# Side-chain changes in a minibinder against HicA

A phenylalanine in a loop of the HicA protein from Sphingobacteriaceae marked this binding site, its aromatic ring flanked in sequence by glycine, asparagine and lysine. An 88-residue minibinder was modelled against this loop and the neighbouring strands.

Target sequence: MSLPLTNHTLEKLEQLLLAIGFKVRYEKGNFKTGSCLLEHNKIVVVNKFSNLEGKIAALITLIKQTNPDENLLDEKQRQFFHSLQQTELF

Starting binder: SLARYRRNKRRVKRAVRKYKRAKRKLKRKIKRIKRNDGDSEEGKEEIEDAESELKLVEEFLERHEKVLKRGDVKDSKNVFHFDFGDIN

Backbone model:
């Protein structure tokens, strides 16, 4: 049950977050990738300096912490979201 | 519940303190680079990166301060706060 560590996987994770209502921002800095849910503002800030594996792992972790309205997801995205719930990191 | 509301309010206050500290550290870092290496290509890149990070910190500081000022802290399980932990 491992995901390929590719740019395609990263793009799928980004699109899933967008469908859930998050803005995904890539920023330079000395910080850990994280999210902010404050009021109705849903923002994920990705450390641009992280490698591909680090970006993917961080986004999976953040997505697993969400409880989205699955009606916002299309069929493929819903399947992907559920597969992430069963994914062990690494 | 009242406990979750109080916990979330404390998390917002903690985030504000961290953002203010990060803002001060970034301002000092930018001044230091400008003084020591501001004319080199490497120094200019470091300043640009630090200024970008400073703008991000200032944005999140403003967002969190507005929530505290308005009393709009939510009783929600999904309150997260972006953390600018390791600024040197």
């Amino acid at each position: 049950m491992s995901l390929p560590l590719t740019n395609h996987t990263l793009e799928k994770l980004e699109q899933l977050l967008l469908a859930i209502g998050f803005k995904v921002r890539y920023e330079k800095g000395n910080f850990k990738t994280g999210s902010c849910l404050l009021e109705h503002n849903k923002i994920v800030v990705v450390n641009k300096f992280s490698n591909l594996e680090g970006k993917i792992a961080a986004l999976i972790t953040l997505i697993k912490q969400t409880n989205p309205d699955e009606n916002l997801l299309d069929e493929k995205q819903r399947q992907f979201f559920h597969s992430l719930q069963q994914t062990e990191l690494f | 519940s009242l406990a979750r509301y109080r916990r979330n309010k404390r998390r917002v206050k903690r985030a504000v303190r961290k953002y203010k500290r990060a803002k001060r550290k970034l301002k000092r870092k930018i001044k230091r680079i400008k003084r020591n290496d501001g004319d080199s290509e490497e120094g200019k890149e470091e300043i640009e990166d630090a200024e970008s990070e400073l703008k991000l910190v200032e944005e999140f500081l403003e967002r969190h301060e507005k929530v505290l000022k308005r009393g709009d802290v939510k009783d929600s399980k999904n309150v997260f706060h972006f953390d600018f932990g390791d600024i040197n």

Every structure and outcome here was computed, so even the most believable effect remains an unmeasured prediction.

The binder met the target with its second helix and the long loop after it. Each mutant was made from, and compared with, the baseline, meaning the best design up to that point.

## p.Phe80Thr

Binder loop residue Phe80 made a backbone hydrogen bond with target Leu37 and rested against target Gln65. With threonine, predicted binding was stronger, and the mutant became the baseline. Thr80 kept that bond, added one to the Leu37 backbone and packed against Leu37, which may have secured the loop along the strand.

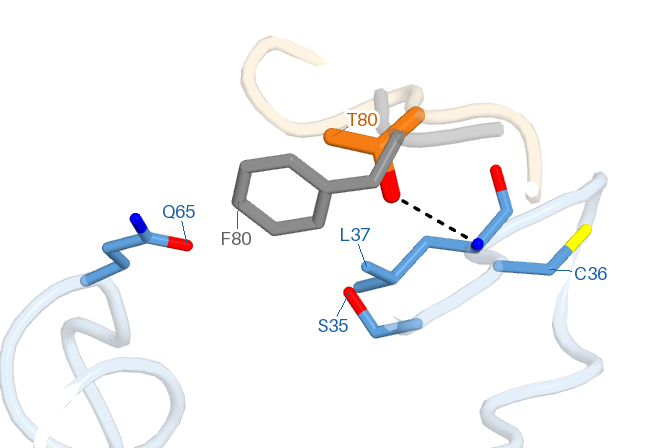
The p.Phe80Thr change, with the old side chain gray, the new one orange, and target Ser35, Cys36, Leu37 and Gln65 blue. Only one of the repeated predictions is pictured each time, with dashes for its possible hydrogen bonds; only those that persist from model to model count as bonds in the text.

## p.Leu56Asp

In the binder's second helix, Leu56 lay against target Glu27 and Phe31. The aspartate mutant scored far below the baseline. No reliable pose emerged, but a carboxylate would plausibly cover the ring poorly and repel Glu27.

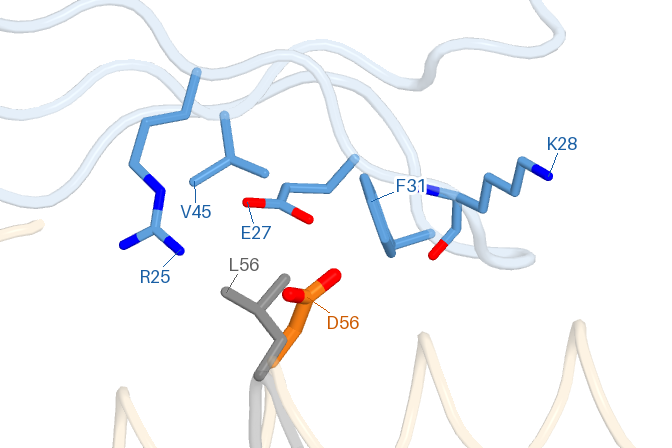
The p.Leu56Asp mutant laid onto the earlier pose, near target Glu27, Phe31 and Val45.

## p.His64Met

Further along the helix, binder His64 contacted target Leu38. Methionine made predicted binding far weaker. The complex could not be modelled with confidence, leaving the cause uncertain.

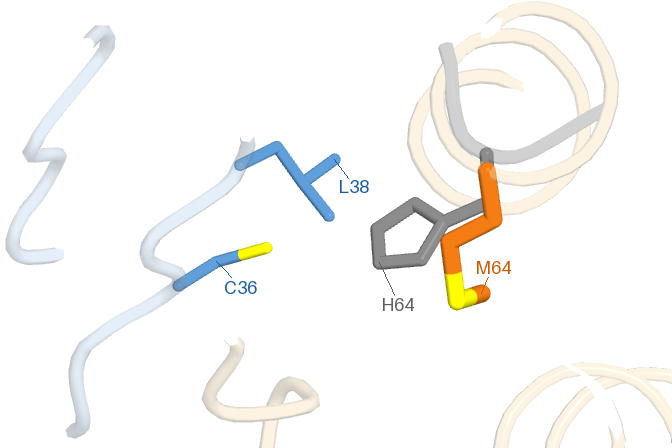
The p.His64Met change beside target Cys36 and Leu38.

## p.Asp83Asn

Binder loop residue Asp83 only grazed target Phe31 and Lys32. Its amide counterpart scored below the baseline. Asn83 was equally peripheral, and although contacts appeared elsewhere, binder Thr80 and Phe82 each lost hydrogen bonding to the target strand. Removing the charge may have shifted the loop.

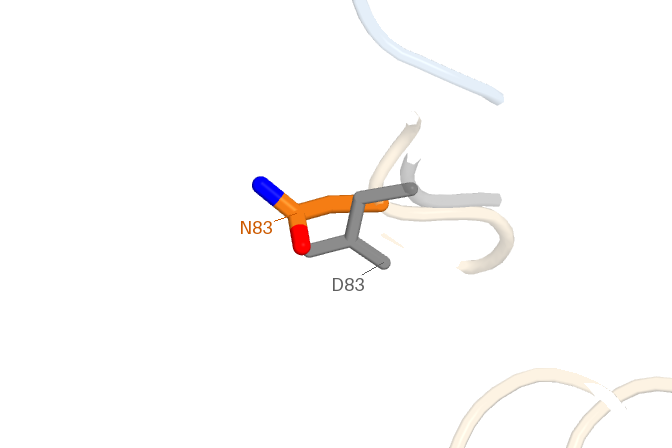
A close-up of p.Asp83Asn, with no target residue near enough to draw.

## p.Phe82Ala

The binder loop's Phe82 nestled against target Phe31, Gly34 and Val45, its backbone bonded to that of target Ser35. Predicted binding was much weaker with alanine. The mutant had no dependable pose; a methyl group probably could not fill the space left by the ring.

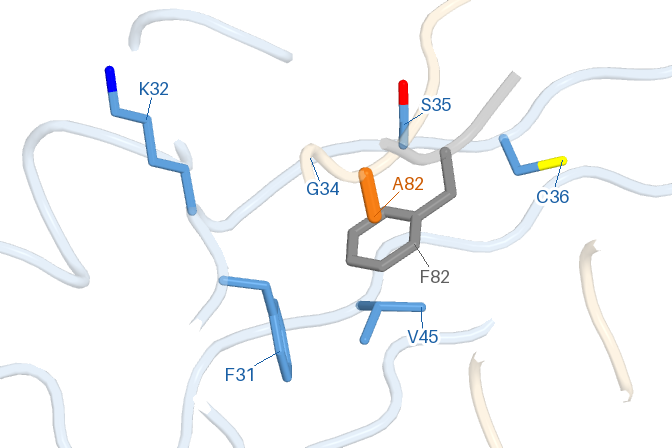
The p.Phe82Ala change among target Phe31, Gly34, Ser35 and Val45.

## p.Asn78Tyr

Asn78, also in the binder loop, had only faint contact with target Leu37. Tyrosine here scored below the baseline. Tyr78 leaned on Leu37, but binder Thr80 lost its packing and hydrogen bonds there, suggesting that the bulky ring displaced a more useful neighbour.

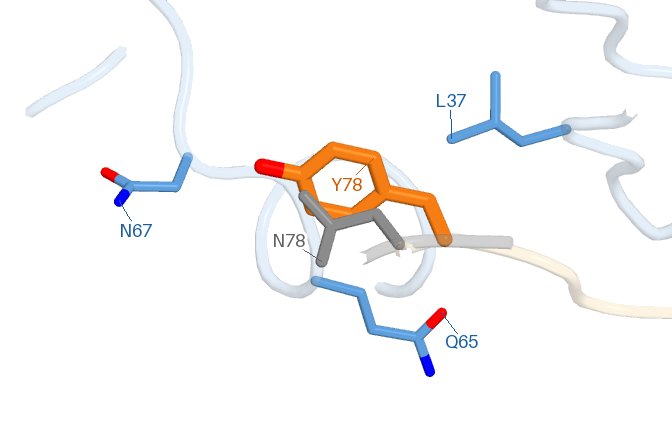
The p.Asn78Tyr change with target Leu37, Gln65 and Asn67.

## p.His64Ile

Binder His64, which sat against target Leu38, was next replaced by isoleucine. Predicted binding was far weaker, and the pose was uncertain. Since both flexible methionine and branched isoleucine fared badly, histidine's flat shape or polar nitrogens may have mattered more than hydrophobicity.

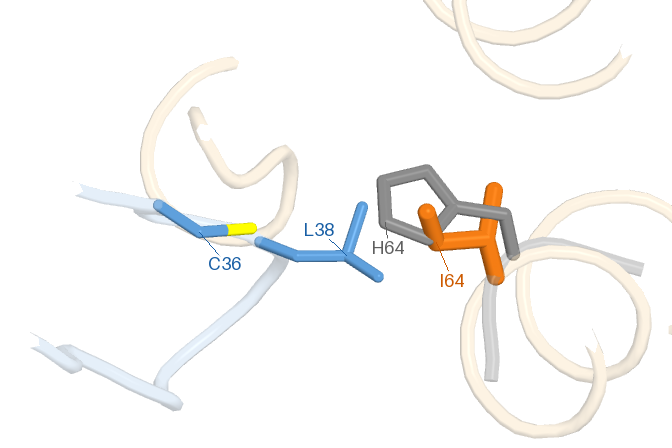
The p.His64Ile mutant laid onto the earlier pose, beside target Cys36 and Leu38.

## p.Glu53Thr

Glu53 of the binder helix touched target Gly29 and hydrogen-bonded to the backbone of target Asn30. The threonine mutant scored above the baseline and replaced it. Thr53 kept the Asn30 bond, while binder Glu48 and Asp49 gained salt bridges to target Lys28, although binder Phe82 lost its backbone bond. The shorter side chain perhaps let the helix settle closer to the target loop.

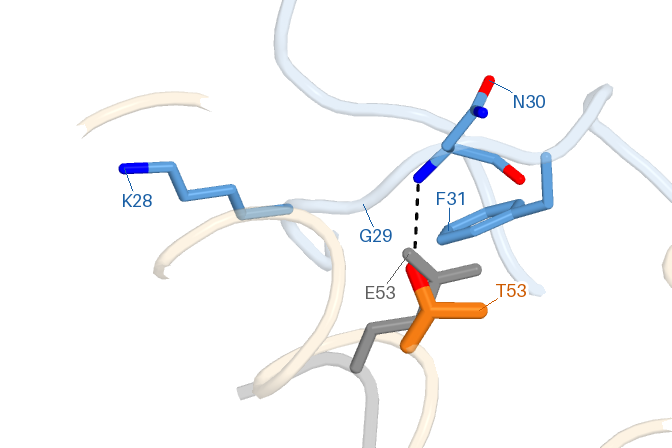
The p.Glu53Thr change next to target Lys28, Gly29, Asn30 and Phe31.

## p.Arg63Met

Binder Arg63, on the same helix, held its positive charge near target Arg25. Methionine gave stronger predicted binding and was carried forward. Met63 packed against target Asn41, binder Lys74 engaged target Glu39, and binder Phe82 regained its backbone bond. Relief of charge repulsion was a likely reason.

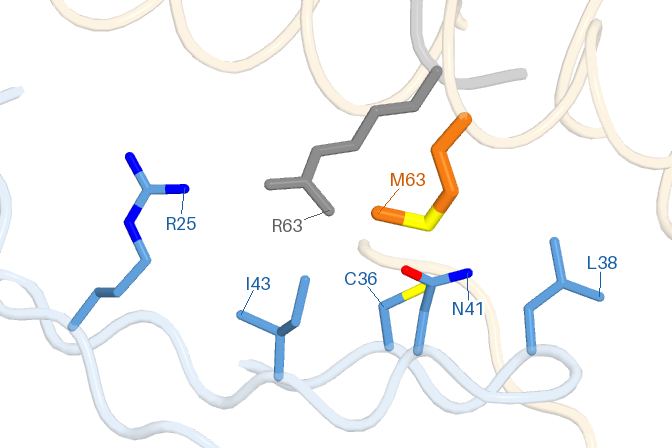
The p.Arg63Met change with target Arg25, Leu38, Asn41 and Ile43.

## p.Val79Arg

In the binder loop, Val79 just brushed target Leu37 and Leu38. Arginine weakened predicted binding. Arg79 formed a backbone hydrogen bond with Leu37 while binder Thr80 lost its own bonds there, so the loop may have slipped into a poorer alignment with the strand.

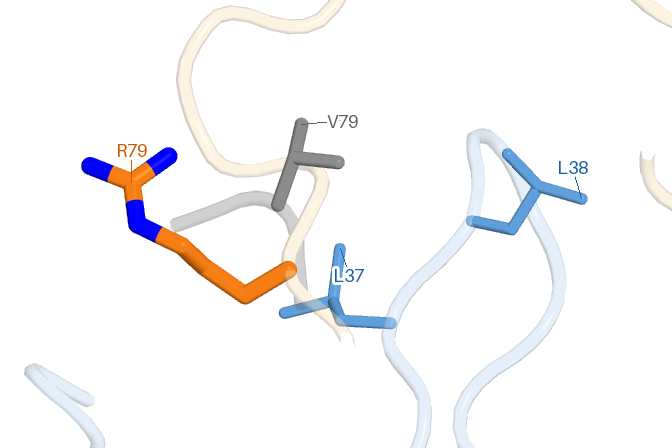
The p.Val79Arg change beside target Leu37 and Leu38.

## p.Glu48Asp + p.Leu56Met

On the binder helix, Glu48 formed a salt bridge with target Lys28, and Leu56 contacted target Phe31. Together these conservative changes scored below the baseline. Asp48 kept the bridge and Met56 reached target Glu27 and Phe31, but binder Thr53 lost its bond to target Asn30. The helix may have shifted, though neither change could be blamed alone.

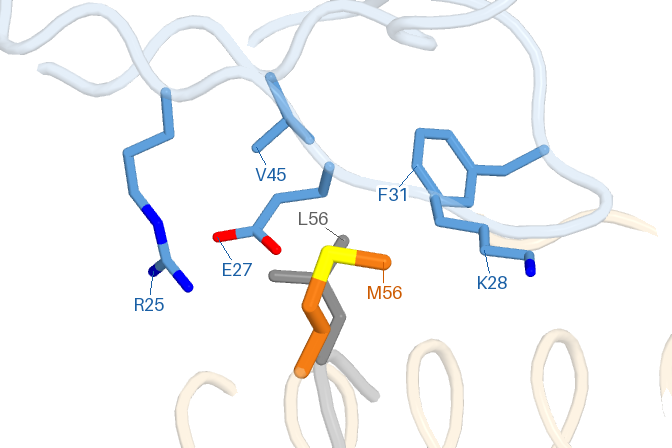
The p.Leu56Met change near target Glu27, Lys28, Phe31 and Val45.

## p.Ala50Gly + p.Val79Ile

Binder Ala50, in the helix, scarcely reached target Asn30, and binder Val79 lay at the fringe of target Leu37 and Leu38. Predicted binding was essentially unchanged, and the baseline stayed. Gly50 had no steady target contact, while Ile79 packed against Leu38. Either both changes mattered little or their effects cancelled.

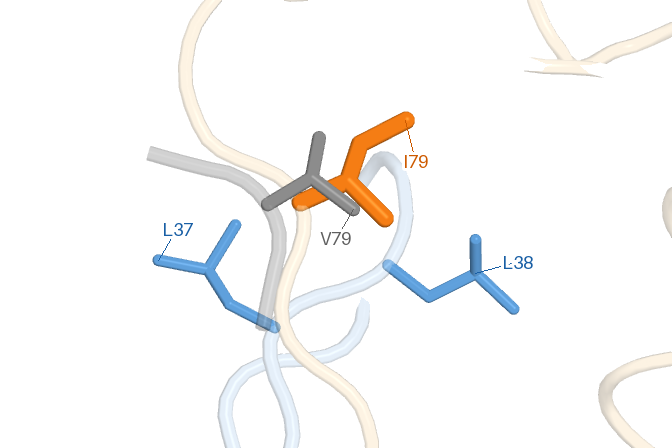
The p.Val79Ile change with target Leu37 and Leu38.

## p.Asn78Ile + p.Phe82Val

Binder Asn78 skimmed target Leu37 and Asn67, whereas binder Phe82 fitted against target Phe31, Gly34, Ser35 and Val45. This mutant scored far below the baseline. Ile78 remained marginal, and Val82 packed only on Val45. Loss of the ring was the likelier cause, given the alanine result, but the paired changes were not separated.

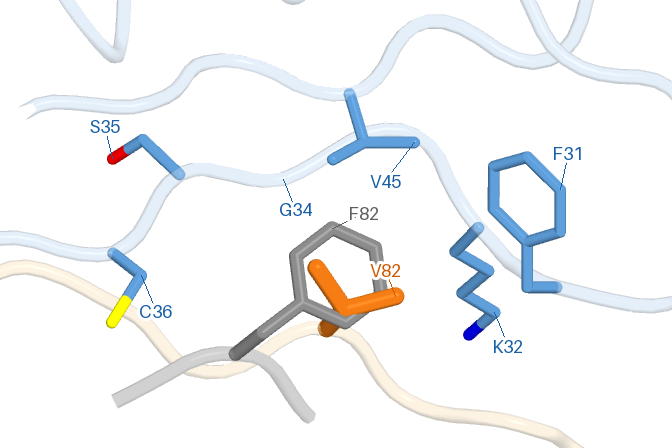
The p.Phe82Val change among target Phe31, Gly34, Ser35 and Val45.

## p.Phe82Ser

Serine then replaced binder Phe82 alone, removing the ring that spanned target Phe31 and Val45. Predicted binding was much weaker. Ser82 hydrogen-bonded to the backbone of target Ser35 but retained none of the packing. As with alanine and valine, the side chain seemed too small for this largely nonpolar patch.

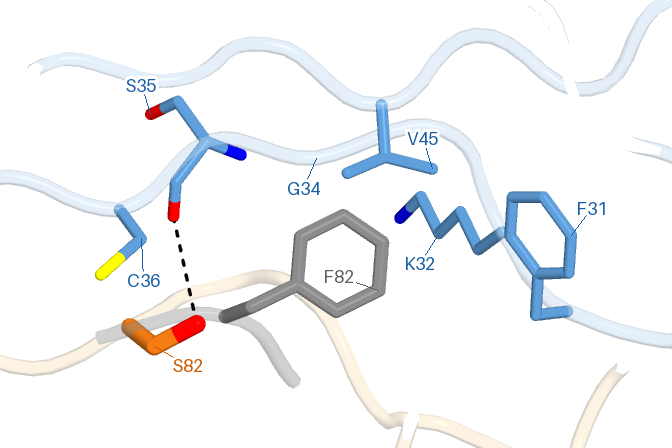
The p.Phe82Ser change with target Phe31, Gly34, Ser35 and Val45.

## p.Asp49Asn + p.Thr80Phe

Binder Asp49, in the helix, touched target Lys28 and Gly29 and formed a salt bridge with the lysine; binder Thr80 hydrogen-bonded to target Leu37. The pair scored above the baseline and was kept. Asn49 retained only the Gly29 contact. The restored Phe80 held the backbone bond and packed against target Leu37 and Gln65, while binder Ser76 and Asn78 gained hydrogen bonds to target Glu39 and Thr66, respectively.

Threonine had earlier outscored phenylalanine here. The preference may have depended on the intervening changes, or Asn49 may have supplied the gain; no mutant distinguished these explanations.

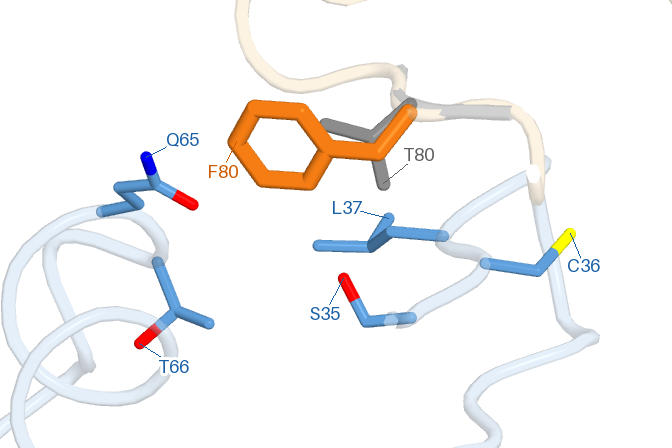
The p.Thr80Phe change near target Leu37, Gln65 and Thr66.

## p.Asp72Lys

Binder loop residue Asp72 hardly touched target Glu39. After the charge reversal the mutant scored about level with the baseline and was not kept. Lys72 also stayed at the margin of Glu39, probably too loosely placed for opposite charges to help.

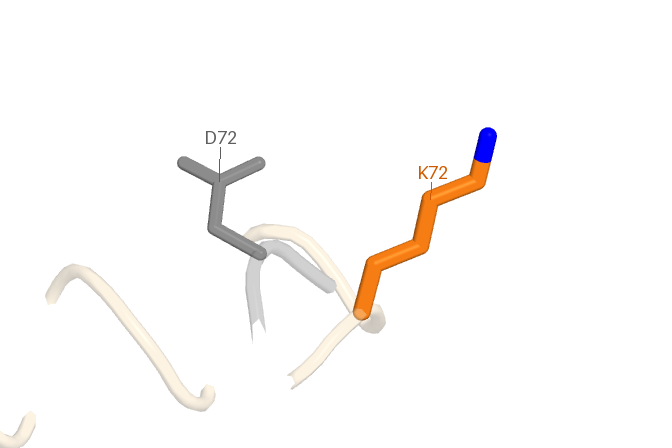
The p.Asp72Lys change, with the old binder laid onto the new pose and no target residue near enough to draw.

## p.Phe60Leu

From the binder helix, Phe60 pressed onto target Cys36, Ile43 and Val45. With leucine, predicted binding was far weaker. Leu60 made only glancing contact with Cys36 and Ile43, suggesting that this hydrophobic surface needed the reach and breadth of the ring.

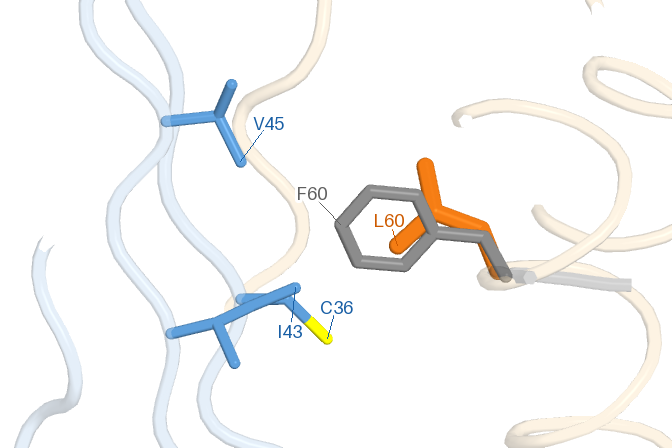
The p.Phe60Leu change against target Cys36, Ile43 and Val45.

## The design with p.Asp49Asn + p.Glu53Thr + p.Arg63Met

The best design overall carried these three changes, with position 80 back at its original phenylalanine. Its predicted binding was far stronger than that of the starting binder, and its interface was modelled confidently.

Final binder: SLARYRRNKRRVKRAVRKYKRAKRKLKRKIKRIKRNDGDSEEGKEEIENAESTLKLVEEFLEMHEKVLKRGDVKDSKNVFHFDFGDIN

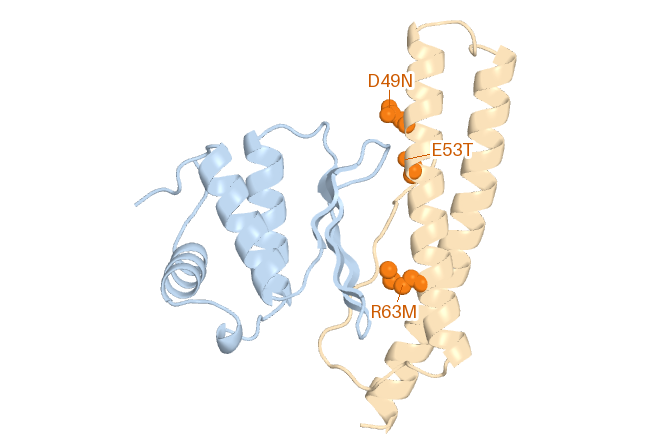
The whole final complex, with the target pale blue, the binder pale orange and the side chains that differ from the start as orange spheres.

## What the predictions favored

The interface appeared to rest on large nonpolar binder side chains: Phe60 over target Cys36, Ile43 and Val45, and Phe82 and Leu56 against target Phe31 and Val45. Smaller residues at 60 or 82, or aspartate at 56, sharply weakened predicted binding. Beside target Leu38, binder position 64 favored histidine over either hydrophobic replacement.

Around this core, the predictions favored a short hydrogen-bonding threonine at binder position 53, facing the backbone of target Asn30, and uncharged methionine at 63, near target Arg25. Binder Glu48 and Glu59 supplied opposite charges for target Lys28 and Arg25.

The models also favored a binder loop whose backbone at 80 and 82 paired with target Leu37 and Ser35, an arrangement open to either threonine or phenylalanine at 80. They argued against loop changes that disturbed this pairing, such as tyrosine at 78, arginine at 79 or asparagine at 83, even when those changes brought new contacts.